# A minibinder against a Clostridium sigma factor, swap by swap

The target is a sigma factor from Clostridium, possibly one domain of it.

Target sequence: MAYSKYYYKKAEEMLSEYTMLQSEIKNLELDIEESEKEYKGCGAIAYEERTSSTNAFNSSVENEMLSRRKRMDSLVDLKRSKEIRVERINNALEVLNNKEIRIIELKFFSERKKSWTNVSRKIDMCEAWCRKLKDRAIEKMIPILFVFEVSSEKVAKK

Starting design, a minibinder: MDERLERLLRELVKLAKSLAELLEEFAASGGGNNPDDPNDEDFWQDLKDLLQALREVVNELISELDEEDGRGRRRRRRRRRRRRRRREQ

Predicted structure:
């Protein structure tokens, strides 16, 4: 093994989360769309009430707009955080050959939990070889997924 | 136990087929001893991984066969003791 077991385990966890992250991003897009409609509606009401000139009412509307703005900002930040995690995985997948990508897809990106028996059948390769290809693929992905950590360890050894 | 041995034998057959296919593809592509060709690097990595997988399956098979031999000896010793006791009675 070229890297500590920590990196292999962490990489597998990231790959196992990949399809879930993509689904979560889609739902966050819907949440943001709904939040935008509510915010624009609140803005139109606030404009009308400001022309009515009651201080107590204007303060209540401004508090509501701030609350909705903070919720929308939180949704955008959460979506971006998950998008970054997906993008890091996509960048690491680019270093793999077609066999390696196919193994990762079958093992980690399927809707159903895949056993090595099922992966072996789909790709028509023995289970032992499938496991070796998975380890080889993850080993190639590690320096991309953890570029800062791997680079820092090389500098520290000097 | 018989199921584990049968599974390992099936894995061994798949490995032998995969190895033959890999070597045939290599021969058909002209032997590929060009270090600048990405397909040559993939071949050598695939071959190494396949051989390592083969070593694992062979080692598990040998271990399983040793366990079966050990069980056969223990069962024969128990049968000999039972026959001896019956004859002495």
């Amino acid at each position: 093994m070229a890297y500590s077991k920590y990196y292999y385990k962490k990489a597998e966890e990231m790959l196992s989360e990949y399809t879930m992250l993509q689904s979560e991003i889609k739902n966050l897009e819907l949440d943001i769309e709904e939040s935008e409609k509510e915010y624009k509606g609140c803005g139109a009401i606030a404009y009308e009430e400001r022309t009515s000139s009651t201080n107590a009412f204007n303060s209540s509307v401004e508090n509501e707009m701030l609350s909705r703005r903070k919720r929308m900002d939180s949704l955008v930040d959460l979506k971006r955080s998950k998008e970054i995690r997906v993008e890091r995985i996509n960048n690491a997948l680019e270093v793999l050959n077609n066999k390696e990508i196919r193994i990762i897809e079958l093992k980690f990106f399927s809707e159903r939990k895949k056993s090595w028996t099922n992966v072996s059948r789909k790709i028509d390769m023995c289970e032992a070889w499938c496991r070796k290809l998975k380890d080889r693929a993850i080993e190639k992905m590690i320096p991309i997924l953890f570029v800062f950590e791997v680079s820092s360890e090389k500098v520290a050894k000097k | 136990m018989d199921e584990r041995l049968e599974r390992l034998l099936r894995e061994l057959v798949k490995l032998a087929k995969s190895l033959a296919e890999l070597l045939e593809e290599f021969a058909a592509s002209g032997g590929g001893n060009n270090p600048d060709d990405p397909n040559d690097e993939d071949f050598w990595q695939d071959l190494k991984d396949l051989l390592q997988a083969l070593r694992e399956v062979v080692n598990e098979l040998i271990s399983e066969l040793d366990e079966e031999d050990g069980r056969g000896r223990r069962r024969r010793r128990r049968r000999r003791r039972r026959r001896r006791r019956r004859r002495e009675q």

Every structure here is computed, and each outcome is a change in binding that was predicted, not measured.

## Lys14 to Leu

The first candidate changed Lys14, on the binder's first helix, to Leu. In the starting design, Lys14 hydrogen-bonded to the target's Ser120 and rested against its Cys126. The swap exchanged a long, charged side chain for a shorter, greasy one.

Predicted affinity held level, so the starting design remained the working design. Leu14 kept the contact with Cys126 but lost the hydrogen bond to Ser120. Perhaps the greasy contact made up for the lost polar one.

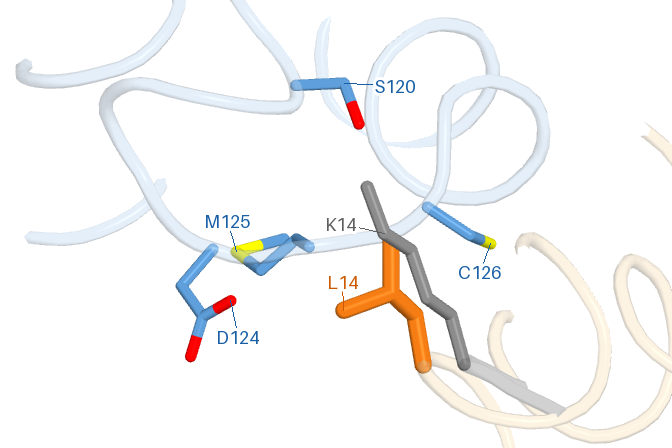
Lys14 to Leu, with the old side chain in gray, the new one in orange and the target's Ser120, Asp124, Met125 and Cys126 in blue. Each close-up shows one of several predicted models, with close polar atoms joined by dashes; the discussion ignores those that don't recur across predictions.

## Asp46 to Tyr with Leu50 to Tyr

The next candidate made two swaps on the binder's second helix, Asp46 to Tyr and Leu50 to Tyr. Asp46 had formed salt bridges with the target's Lys99 and Arg136 and touched Trp129. Leu50 had lain against the same Trp129.

Predicted affinity fell sharply, and the working design stayed unchanged. The model could not place either tyrosine reliably against the target. The loss of a negative charge facing Lys99 and Arg136 probably hurt, but the two swaps came together and their effects cannot be separated.

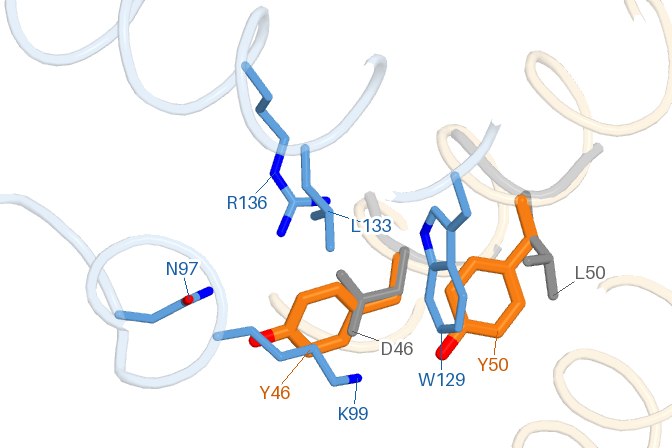
Asp46 to Tyr and Leu50 to Tyr, laid onto the earlier design's pose, near the target's Asn97, Lys99, Trp129, Leu133 and Arg136.

## Glu11 to Gln

Glu11, on helix 1, became Gln, which is nearly the same size but uncharged. The Glu11 side chain had hydrogen-bonded to the target's backbone at Glu127 and Ala128 and touched Cys126 and Glu127. Its negative charge also sat close to that of Glu127.

The candidate came out about even with the working design, which was kept. Gln11 touched only Cys126 in the new model. Relief from the like charge may have offset the lost hydrogen bonds.

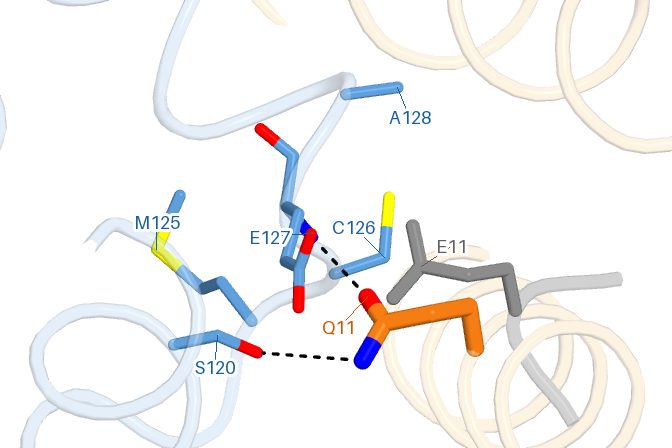
Glu11 to Gln, near the target's Ser120, Met125, Cys126, Glu127 and Ala128.

## Gln45 to His

Gln45, on helix 2, was swapped for His. The binder's backbone at this position had hydrogen-bonded to the target's Arg136, and Gln45 also lay against that arginine.

This candidate underperformed the working design in silico, by a plain margin, and was set aside. His45 had no reliable placement in the model. Histidine can carry some positive charge, which would be unwelcome beside an arginine, though the uncertain model leaves this open.

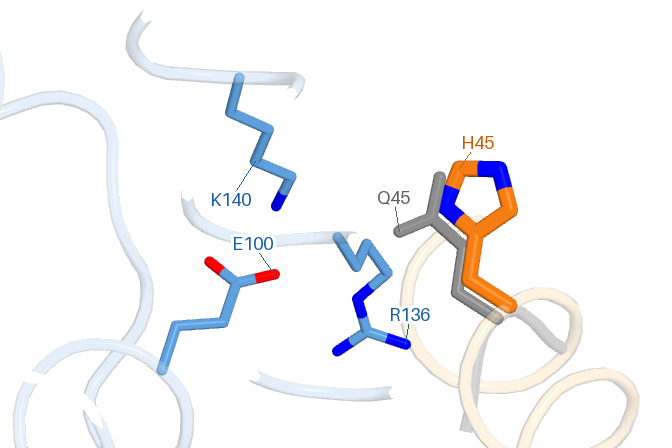
Gln45 to His, near the target's Glu100, Arg136 and Lys140.

## Lys14 to Tyr

Position 14 was tried again, this time as Lys14 to Tyr, still on the starting design. The lysine's hydrogen bond to the target's Ser120 and its contact with Cys126 were again at stake. Tyrosine brings a bulky aromatic ring with a polar hydroxyl at its tip.

Predicted affinity dropped by a large amount, and the working design stood. Tyr14 could not be positioned with confidence. Since Leu had been tolerated here, the ring's bulk is a likelier problem than the loss of lysine's charge.

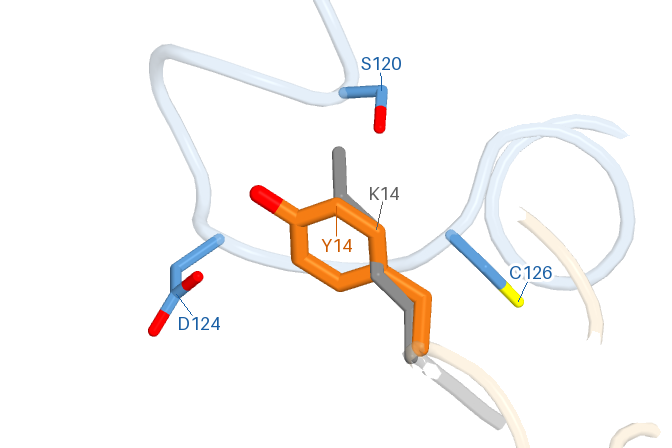
Lys14 to Tyr, near the target's Ser120, Asp124 and Cys126.

## Glu11 to Tyr

Glu11 to Tyr put the same aromatic side chain one helical turn earlier. It replaced the glutamate that hydrogen-bonded to the target's backbone at Glu127 and Ala128 and touched Cys126 and Glu127.

The candidate fell far behind in silico, and the working design was retained. The model gave no dependable position for Tyr11. Gln had been accepted at this site without a charge, so size again seems the more probable obstacle.

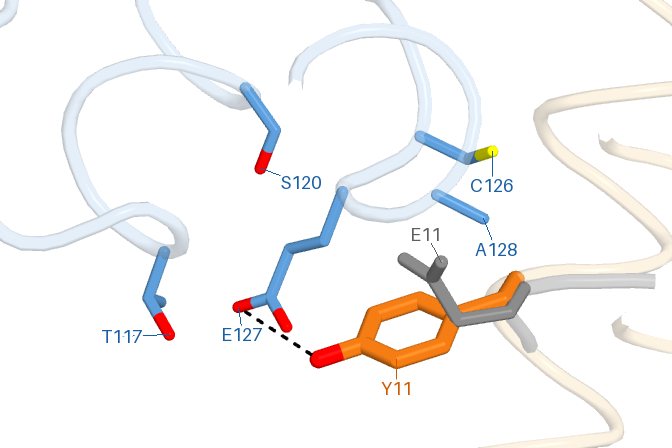
Glu11 to Tyr, near the target's Thr117, Ser120, Cys126, Glu127 and Ala128.

## Glu11 to Gln with Lys14 to Leu

This candidate joined two swaps already seen singly, Glu11 to Gln and Lys14 to Leu. Glu11 brought its backbone hydrogen bonds and its like charge near the target's Glu127. Lys14 brought its hydrogen bond to Ser120 and its contact with Cys126.

Predicted affinity rose plainly, and the pair became the new working design. Gln11 now touched Cys126 and Glu127 and hydrogen-bonded to the backbone of Glu127, while Leu14 reached Asp124, Met125 and Cys126. The binder's Arg7 also gained a salt bridge with Glu127. Each swap alone had left affinity level, so the gain belongs to the pair. Removing a like charge while adding greasy contact may have worked jointly.

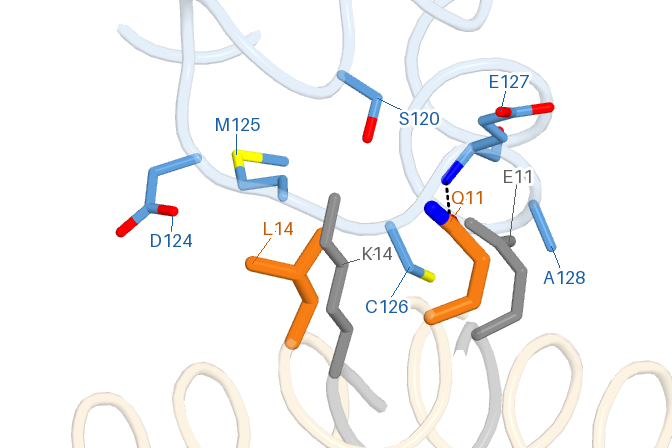
Glu11 to Gln and Lys14 to Leu, near the target's Ser120, Asp124, Met125, Cys126, Glu127 and Ala128.

## Gln11 to Arg

On the new working design, Gln11 became Arg. Gln11 had touched the target's Cys126 and Glu127 and hydrogen-bonded to the backbone of Glu127. Arginine is longer and positively charged, opposite in sign to Glu127.

Predicted affinity fell heavily, and the swap was dropped. Arg11 had no trustworthy pose. Opposite charge was evidently not enough here; like Tyr11, the arginine may simply have been too large for the site.

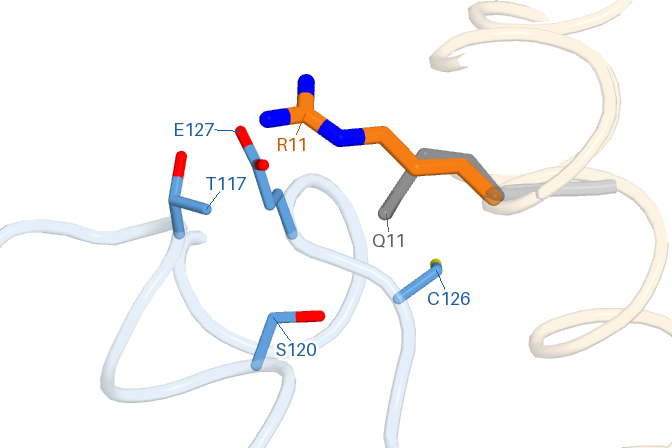
Gln11 to Arg, laid onto the earlier design's pose, near the target's Thr117, Ser120, Cys126 and Glu127.

## Gln52 to Asp with Ala53 to Trp

Two neighbors on helix 2 changed together, Gln52 to Asp and Ala53 to Trp. Gln52 had rested on the target's Lys132. Ala53, a very small side chain, had touched Ala128, Trp129 and Lys132.

The double swap underperformed by a wide margin in silico, leaving the working design as it was. Neither new residue was placed with confidence. An acid near Lys132 is reasonable on charge, so the large tryptophan is the more natural suspect, but nothing here isolates it.

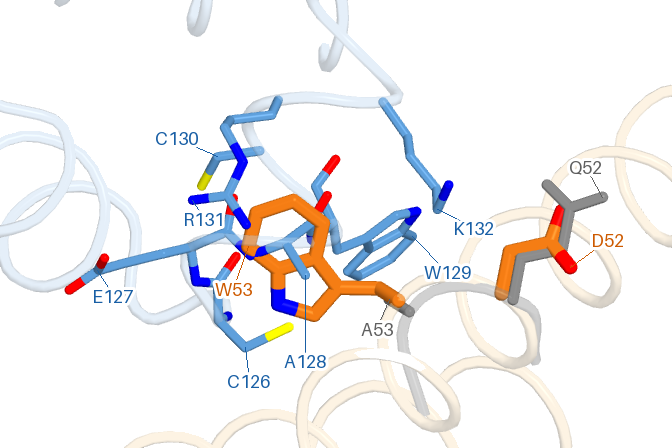
Gln52 to Asp and Ala53 to Trp, laid onto the earlier design's pose, near the target's Cys126 to Lys132.

## Asp49 to Asn

Asp49, on helix 2, was swapped for Asn, which has almost the same shape but no charge. Asp49 had formed a salt bridge with the target's Arg136 and touched Lys132.

Predicted affinity collapsed relative to the working design, which was kept. Asn49 touched Trp129 and Lys132, but the salt bridge with Arg136 was gone. Elsewhere, the binder's Glu25 gained a salt bridge with Lys99, while Arg7 lost its own with Glu127, Ser18 its contact with Trp129 and Asp42 its contact with Asn97. With size nearly constant, the missing negative charge is the likeliest cause.

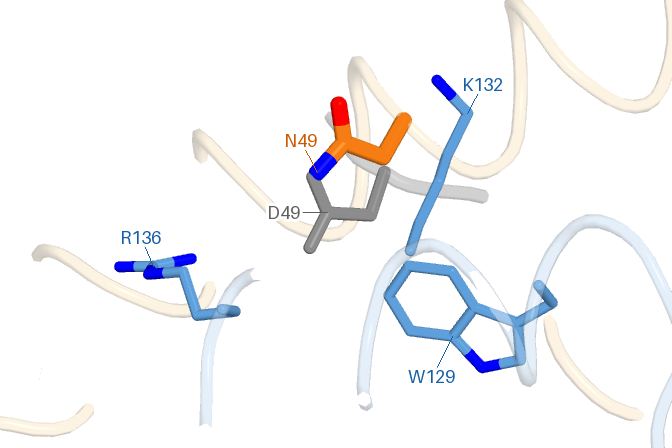
Asp49 to Asn, near the target's Trp129, Lys132 and Arg136.

## Gln11 to Asp

Position 11 was next changed from Gln to Asp, a shorter side chain with a negative charge. Gln11 still held its hydrogen bond to the backbone of the target's Glu127 and its contacts with Cys126 and Glu127.

The candidate did plainly worse in silico, and Gln11 stayed. Asp11 made only a marginal contact with Cys126, and the salt bridge between the binder's Arg7 and Glu127 disappeared. The starting design had also carried an acid here, so charge alone is a weak explanation; the shorter reach of aspartate probably contributed.

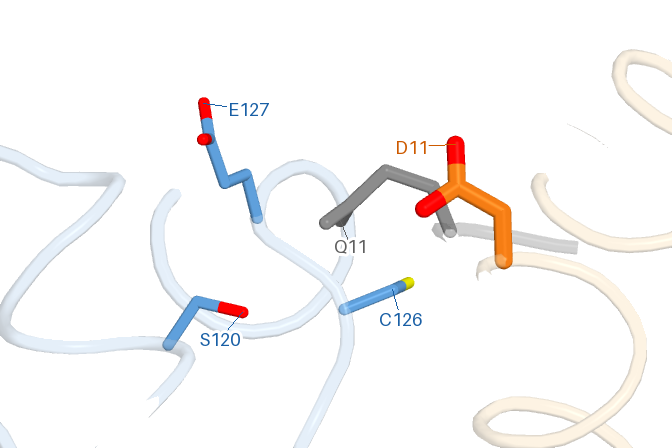
Gln11 to Asp, near the target's Ser120, Cys126 and Glu127.

## Glu56 to Tyr

Glu56, toward the end of helix 2, became Tyr. The glutamate had formed a salt bridge with the target's Lys132.

Predicted affinity fell by a large amount, and the working design was unchanged. Tyr56 settled into no lasting contact with the target. The binder's Gln52 picked up a hydrogen bond to Lys132, but Arg7 lost its salt bridge with Glu127. Tyrosine cannot replace glutamate's charge opposite a lysine, which probably explains much of the loss.

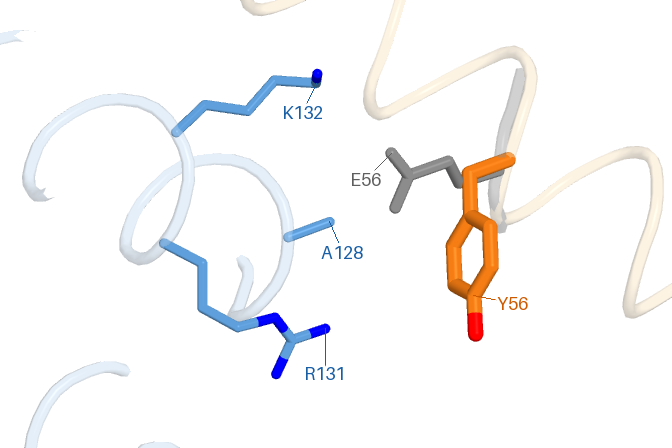
Glu56 to Tyr, near the target's Ala128, Arg131 and Lys132.

## Asn39 to Leu

Asn39 lies in the loop before helix 2 and had no stable contact with the target. The swap to Leu replaced a polar side chain with a greasy one.

This candidate outperformed the working design in silico by a plain margin and took its place. Leu39 made no stable contact with the target either, so the contacts do not explain the gain.

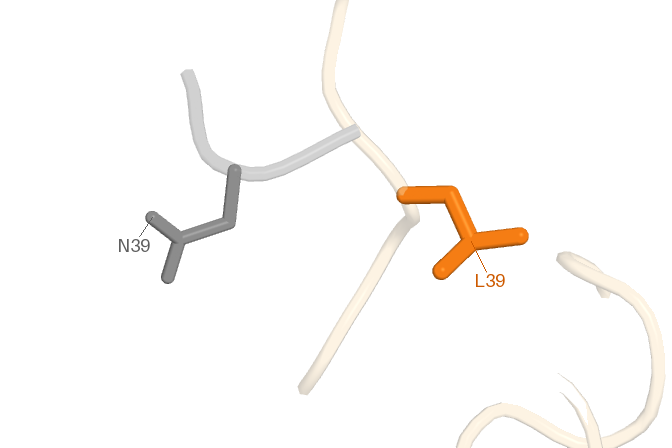
Asn39 to Leu, with the old binder laid onto the new pose and no target residue close enough to be drawn.

## Ala53 to Ile

Ala53, which touched the target's Ala128, Trp129 and Lys132, was swapped for Ile, a larger and greasier side chain.

Predicted affinity rose plainly again, and Ile53 was carried forward. It touched Ala128 and Trp129 but no longer Lys132. The binder's Lys17 gained contact with Asp124, and Asp49 with Trp129. In exchange, Arg7 lost its salt bridge with Glu127, and Gln11 lost its hydrogen bond there and most of its contact with Cys126. More greasy surface against Ala128 and Trp129 is the likely benefit.

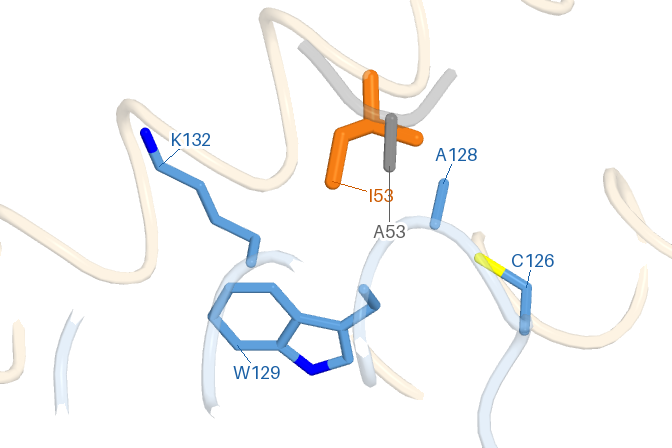
Ala53 to Ile, near the target's Cys126, Ala128, Trp129 and Lys132.

## Leu15 to Tyr

Leu15, on helix 1, touched the target's Cys126. The candidate replaced it with Tyr, which is bulkier and more polar.

It fell far short of the working design in silico, and Leu15 was kept. Tyr15 still touched Cys126, but its surroundings changed. The binder's Gln11 regained contact with Cys126, Glu25 formed a salt bridge with Lys99, and Asp40 hydrogen-bonded to Asn97. Meanwhile Lys17 lost Asp124, Asp42 its hydrogen bond to Asn97, and Gln45 its contact with Arg136. The larger ring may have disturbed the fit around it.

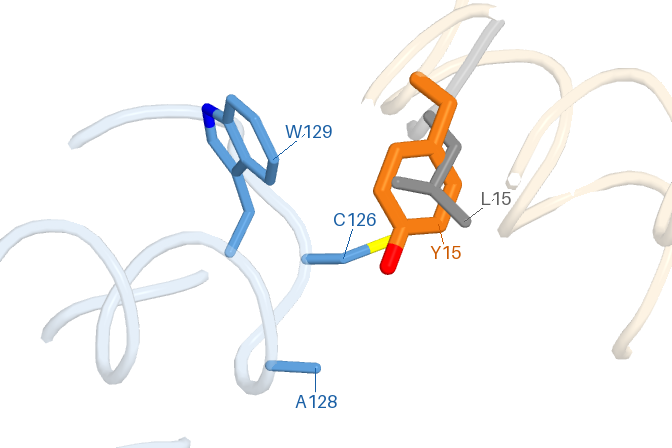
Leu15 to Tyr, near the target's Cys126, Ala128 and Trp129.

## Leu19 to Ile

Leu19, also on helix 1, had no stable contact with the target. Ile is equally greasy and the same size, differing only in where it branches.

Predicted affinity was essentially unchanged, and the working design kept Leu19. Ile19 did not touch the target either, although the binder's Gln45 lost its contact with Arg136. So conservative a swap away from the target would be expected to matter little.

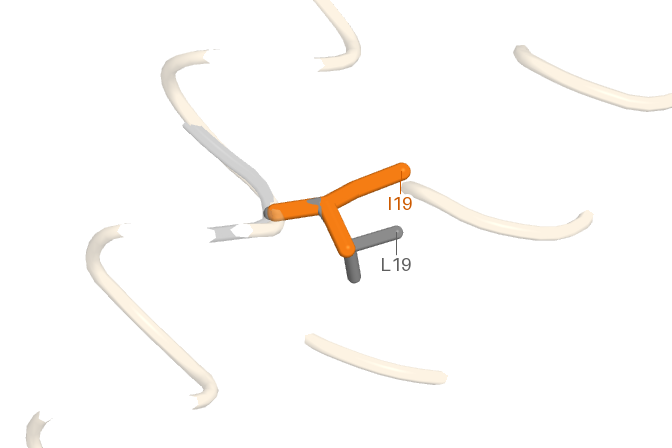
Leu19 to Ile, with no target residue close enough to be drawn.

## Gln11 to Asp with Asp42 to Lys

This candidate combined Gln11 to Asp with Asp42 to Lys, at the start of helix 2. Gln11 by now had only a slight contact with the target's Cys126. Asp42 hydrogen-bonded to Asn97 and formed a salt bridge with Lys140, though it also sat near the like charge of Glu100.

The pair was plainly worse in silico, and the working design stood. Asp11 touched Cys126, while Lys42 now faced the like charge of Lys140. The binder's Lys17 lost its contact with Asp124, and Asp46 its salt bridge with Lys99. Trading attraction to Lys140 for repulsion probably hurt, but the shared result cannot be assigned to either swap.

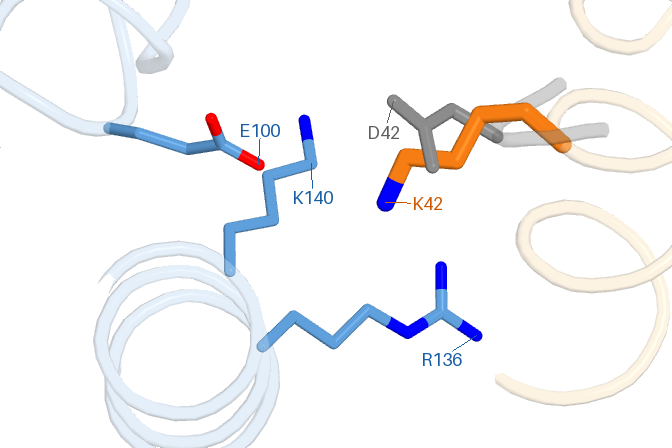
Asp42 to Lys, with the old binder laid onto the new pose, near the target's Glu100, Arg136 and Lys140.

## The overall best

The best design was the one reached with Ala53 to Ile. It carries Gln11, Leu14, Leu39 and Ile53, its predicted affinity is far above that of the starting design, and its interface is modelled with confidence.

Best design: MDERLERLLRQLVLLAKSLAELLEEFAASGGGNNPDDPLDEDFWQDLKDLLQILREVVNELISELDEEDGRGRRRRRRRRRRRRRRREQ

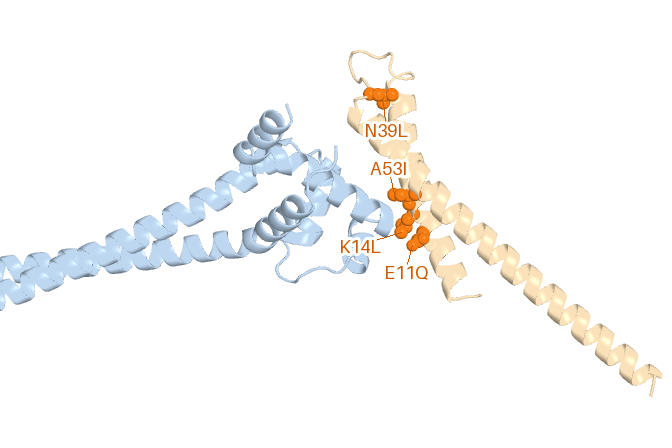
The whole complex, with the target in pale blue, the binder in pale orange and the side chains that differ from the start as orange spheres.

## What this target wants from a binder

The predictions favor a greasy strip flanked by acids. On helix 1, Leu14 and Leu15 cover the target's Cys126, with Leu14 also reaching Asp124 and Met125. On helix 2, Leu50 and Ile53 lie against Trp129, and Ile53 also meets Ala128. Isoleucine was predicted to beat alanine at position 53; tryptophan failed there only alongside a second swap, so its own effect is unknown.

The target's Lys99, Lys132, Arg136 and Lys140 call for negative charge. Asp49 has the clearest support, since removing its charge alone was very costly. Asp46 and Asp42 also form salt bridges, but they were changed only in pairs. Glu56 is worth keeping, although its salt bridge with Lys132 is absent from the best design's modelled interface. Lys17 suits the opposite charge of Asp124, and Gln45 was preferred to histidine beside Arg136.

Position 11 favors a mid-sized side chain. Glutamine and glutamate were level in the starting design, while tyrosine, arginine and aspartate each lowered predicted affinity. Leucine at 14 was neutral alone and helpful only together with Gln11.

Tyrosine is the side chain to avoid at the positions tried: singly at 11, 14, 15 and 56, and as a pair at 46 and 50, it brought a large predicted loss. Leu39 is favored too, but without a contact to explain it, so it is a result to keep rather than a rule to extend.